# Mutating a nanobody against an archaeal diphosphokinase

The target is an archaeal 2-amino-4-hydroxy-6-hydroxymethyldihydropteridine diphosphokinase.

Target sequence: MNFAIISLGSNIEPEKNIRKSKAILSAEFRVLRETVPVKTKPMEFKQQPDFINMAILVETRKTLQELNKKLKETEKLLGRIKTENKAGPRTIDLDAVVWNLELKDRHVLEWPFLKASVKELLPELLNKTGKQAPNWAKQI

Starting nanobody, numbered sequentially rather than by an antibody scheme: QVQLQESGGGLVQAGGSLRLSCAASGSVFSDDFMGWYRQAPGKQREFVAISDDKEATYAGSVKGRFTISRDNAKNTVYLQMNSLEPEDTAVYYCNVFTDYGDYWGQGTQVTVSA

All structures and outcomes here are computed predictions, not measurements, and real binding may differ.

## Design 1

Q: Binder D52, in CDR2, forms a salt bridge with target K16. How does the D52P variant bind compared with the starting sequence?

A: It is predicted to bind far more weakly, and the model cannot place it reliably. Proline removes the charge and may also distort the loop by restricting its backbone.

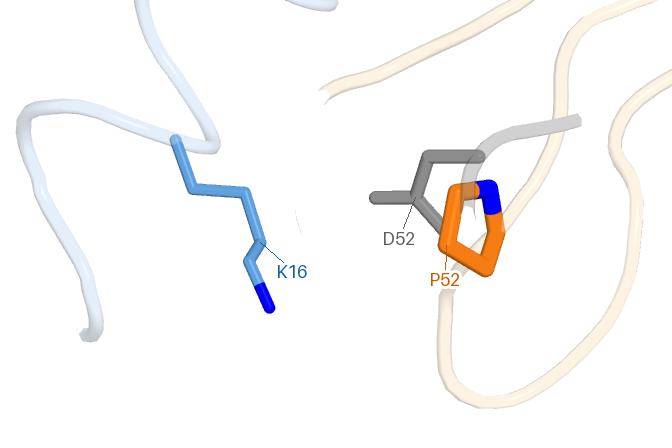
D52P beside target K16, with the old side chain in gray, the new one in orange and the target in blue. Throughout, dashed lines are the polar contacts of just the one model drawn; the discussion ignores those that don't recur across predictions.

## Design 2

Q: In CDR2, T57 hydrogen-bonds to target K20 and rests against target L77, which binder Y58 just grazes. T57I with Y58R: keep or toss?

A: Toss; predicted binding worsens, with no dependable pose. Isoleucine lacks threonine's hydroxyl, and arginine adds positive charge near a basic surface, so either could be responsible.

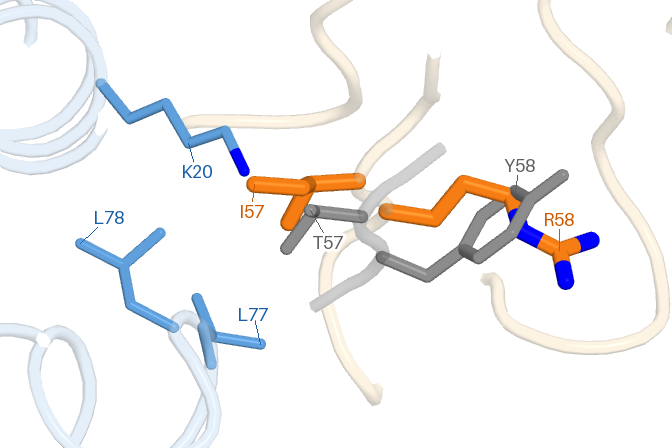
T57I and Y58R with target K20, L77 and L78.

## Design 3

Q: E55 in CDR2 forms salt bridges with target K16 and K20. Does E55D weaken or strengthen binding?

A: It strengthens predicted binding, and this variant becomes the parent sequence. D55 keeps both bridges, although binder Y37 loses its hydrogen bond to the backbone of target A23. The shorter acid may give up less flexibility when it holds the lysines.

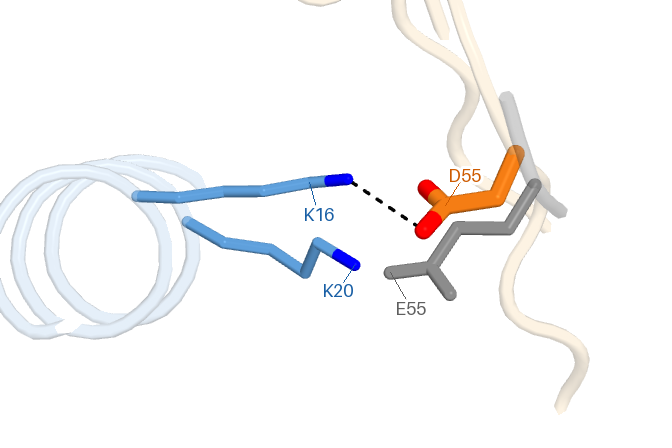
E55D with target K16 and K20.

## Design 4

Q: CDR1 holds target R19 through D31's backbone and a D32 salt bridge, while I50 in CDR2 lies against target K20. Do D31G, D32W and I50V together improve complementarity?

A: No, predicted binding worsens sharply, and the nanobody's placement becomes uncertain. Replacing an arginine's acidic partner with bulky tryptophan is a plausible cause, though the mutations are not separated.

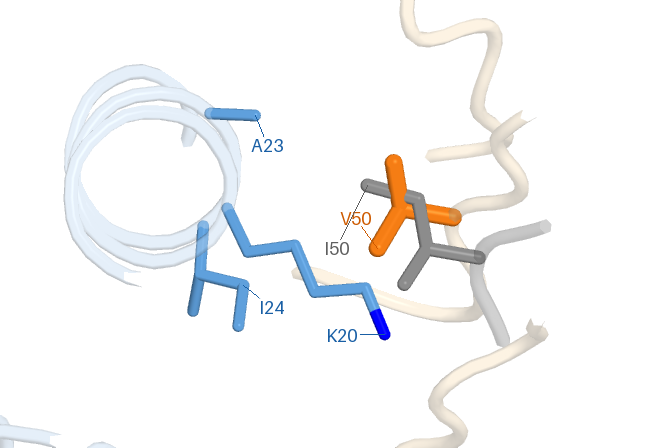
I50V with target K20, A23 and I24.

## Design 5

Q: Binder D52 pairs with target K16. In CDR3, F97 contacts target K22 and A23, and D99 pairs with target R19. True or false: with D52Y, F97L and D99N, the nanobody no longer binds as well as the parent sequence.

A: True; it is expected to bind much less well, and no trustworthy pose emerges. Two acids and an aromatic contact go at once, and any of them could matter.

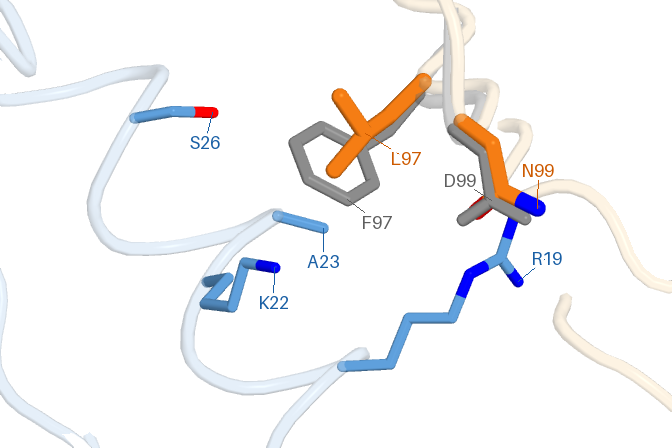
F97L and D99N, overlaid on the parent's pose, with target R19, K22, A23 and S26.

## Design 6

Q: D52I alone replaces the CDR2 aspartate that bridges to target K16. For binding, is it an upgrade or a downgrade?

A: A large predicted downgrade, leaving no reliable view of the interface. The salt bridge may matter in this parent sequence, or a branched hydrophobic side chain may fit poorly in this polar spot.

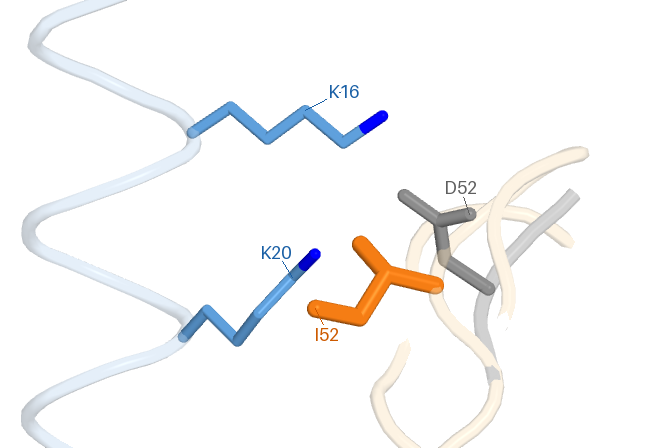
D52I, overlaid on the parent's pose, with target K16 and K20.

## Design 7

Q: F29 in CDR1 has no consistent contact with the target. How does the F29K variant bind compared with the parent sequence?

A: More weakly, the model predicts. K29 also makes no lasting contact, and binder Y37 regains its hydrogen bond to the backbone of target A23. The contacts do not explain the decline; perhaps phenylalanine supports the loop's shape.

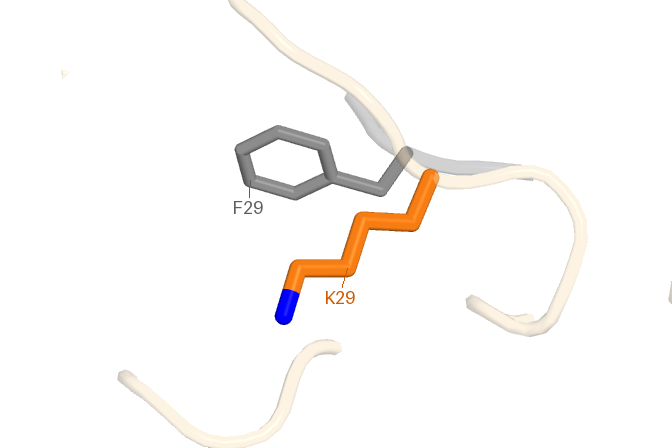
F29K, with no target residue near enough to draw.

## Design 8

Q: Binder D31 hydrogen-bonds through its backbone to target R19, and binder F97 sits against target K22 and A23. D31S with F97D: keep or toss?

A: Toss; computed binding falls steeply, and the pose is uncertain. Serine can still offer a backbone bond, so suspicion falls more on F97D, which puts a charge against nonpolar target A23. Neither mutation is tested alone.

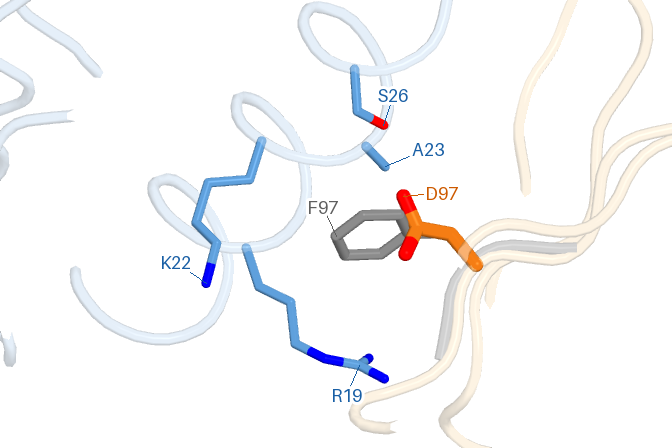
F97D, overlaid on the parent's pose, with target R19, K22, A23 and S26.

## Design 9

Q: In CDR3, Y100 makes no lasting target contact, and D102 hydrogen-bonds to target S26. Do Y100D and D102N weaken or strengthen binding?

A: They strengthen modelled binding, and both join the parent sequence. N102 keeps the bond to target S26 and adds one to its backbone, while D100 stays unengaged. Binder F97 now also reaches S26, and binder D52 loses its bridge to target K16. Unlike aspartate, asparagine can donate a hydrogen bond to a backbone carbonyl, which may explain the gain, though Y100D could contribute.

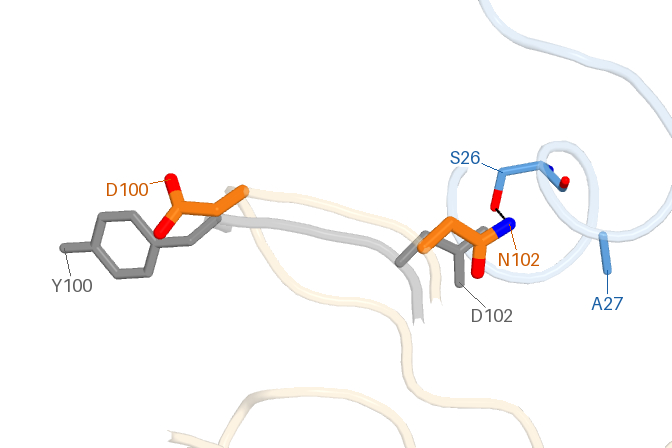
D102N and Y100D with target S26 and A27.

## Design 10

Q: K54 in CDR2 only brushes target K16. Does K54E improve complementarity at the interface?

A: No, predicted binding is about unchanged, and the parent sequence stays. E54 does form a salt bridge with target K16, but the cost of shedding water and ordering two flexible side chains may cancel the attraction.

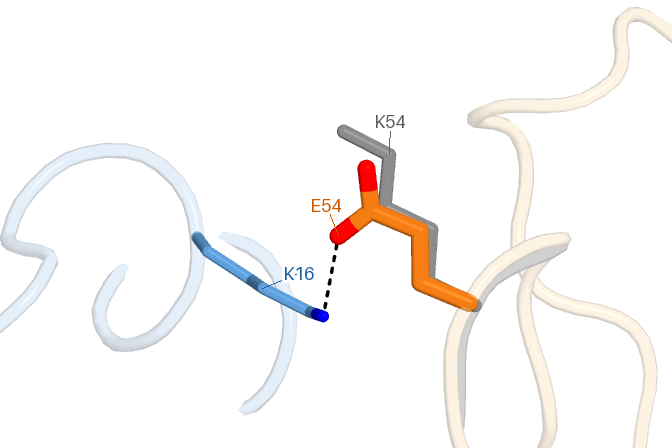
K54E with target K16.

## Design 11

Q: Binder D31 bonds to target R19 through its backbone, and binder F97 covers target K22, A23 and S26. True or false: with D31A and F97M, the nanobody no longer binds as well as the parent sequence.

A: True; predicted binding is far weaker, without a convincing pose. Methionine is hydrophobic but may not replace a broad, flat ring. D31A could share the blame.

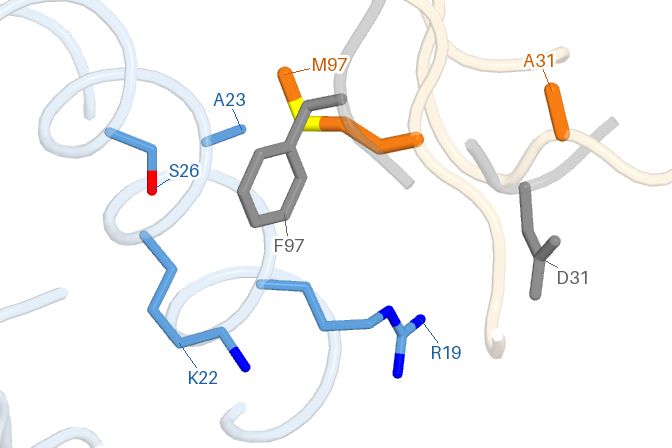
F97M and D31A with target R19, K22, A23 and S26.

## Design 12

Q: Binder D52 now only skims target K16, and T98 in CDR3 lightly touches target R19. Is D52G with T98I an upgrade or a downgrade?

A: Neither; the prediction is a sideways move, and the parent sequence stays. G52 makes no consistent contact, I98 still grazes target R19, and binder F97 slips off target S26. With its salt bridge already gone, position 52 seems to tolerate a small residue.

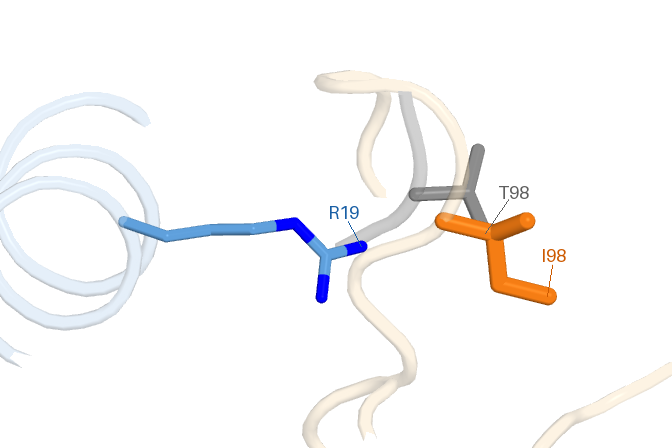
T98I with target R19.

## Design 13

Q: F33 in CDR1 lies across target R19, K20 and A23, while binder D52 and K54 hardly reach target K16. How does a variant with F33L, D52S and K54E bind compared with the parent sequence?

A: It is predicted to bind more tightly, and all three mutations are carried forward. L33 rests on target R19 and K20, S52 grazes target K16 and K20, and E54 has no stable partner. Binder F97 trades target S26 for R19. A smaller residue at 33 may let that ring settle differently, but no mutation can be credited alone.

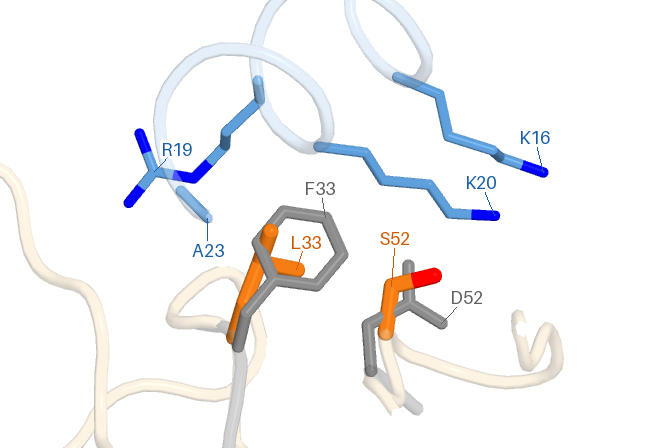
F33L and D52S with target K16, R19, K20 and A23.

## Design 14

Q: Binder F97 presses against target R19, K22 and A23, and binder N102 hydrogen-bonds to target S26, including its backbone. F97I with N102S: keep or toss?

A: Toss; expected binding is much worse. I97 reaches only target A23, and S102 loses hold of the target. Elsewhere, binder D32 loses its bridge to target R19, and framework Q44 and R45 lose hydrogen bonds to target K62 and the A27 backbone, respectively. The smaller CDR3 side chains may unsettle the wider interface.

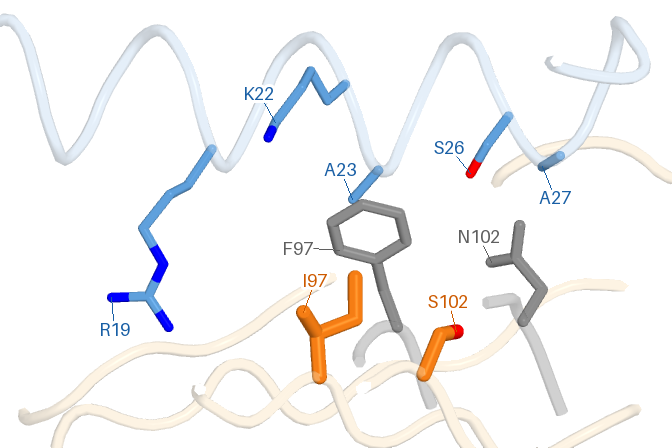
F97I and N102S with target R19, K22, A23, S26 and A27.

## Design 15

Q: Binder D55 bridges target K16 and K20, binder T57 contacts target K20 and L77, and binder N102 bonds to target S26. Do D55F, T57N and N102Q weaken or strengthen binding?

A: They greatly weaken predicted binding, and the model settles on no clear pose. Losing the acid that holds both lysines is a likely cause, although the other mutations may disturb hydrogen bonds too.

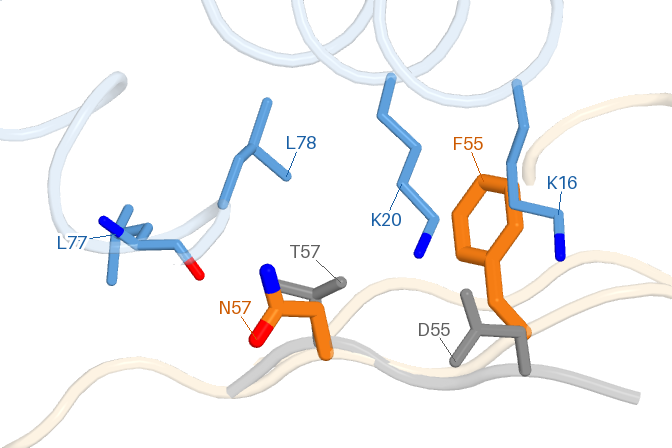
D55F and T57N, overlaid on the parent's pose, with target K16, K20, L77 and L78.

## What this target wants from a binder

Design 13 is the best overall, carrying F33L, D52S, K54E, E55D, Y100D and D102N. It has a confidently modelled interface and is predicted to bind far better than the start.

Final sequence: QVQLQESGGGLVQAGGSLRLSCAASGSVFSDDLMGWYRQAPGKQREFVAISSDEDATYAGSVKGRFTISRDNAKNTVYLQMNSLEPEDTAVYYCNVFTDDGNYWGQGTQVTVSA

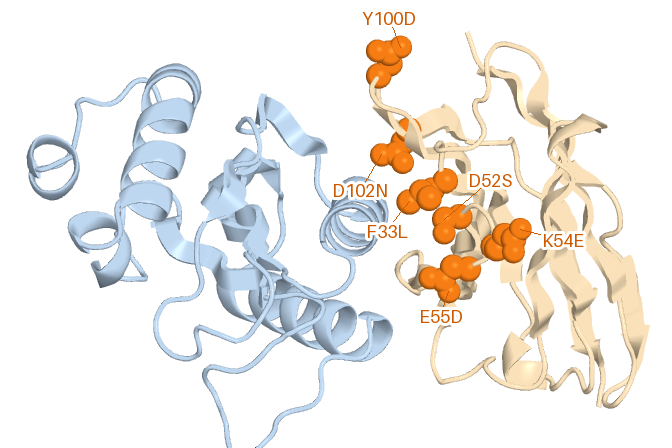
The final complex, with the target pale blue, the binder pale orange and side chains that differ from the start as orange spheres.

The predictions favor acids facing the target's basic helix: binder D55 against target K16 and K20, and binder D32 and D99 around target R19, helped by D31's backbone. At 55, aspartate does better than glutamate. They also favor phenylalanine at 97 over target K22 and A23, an asparagine at 102 beside target S26, and threonine at 57 beside target K20, though these positions change only in combination with others. Binder L33 supplies further nonpolar contact, as do the unmutated framework aromatics, with F47 on target I24 and L77, and Y37 and W104 on target A27.

The predictions disfavor proline or isoleucine at binder position 52, although glycine and serine appear tolerated in a later parent sequence. They also disfavor lysine at 29 and every tested combination that replaces F97 or removes the acid at 32, 55 or 99. An extra salt bridge, such as the one K54E makes alone, need not improve predicted binding.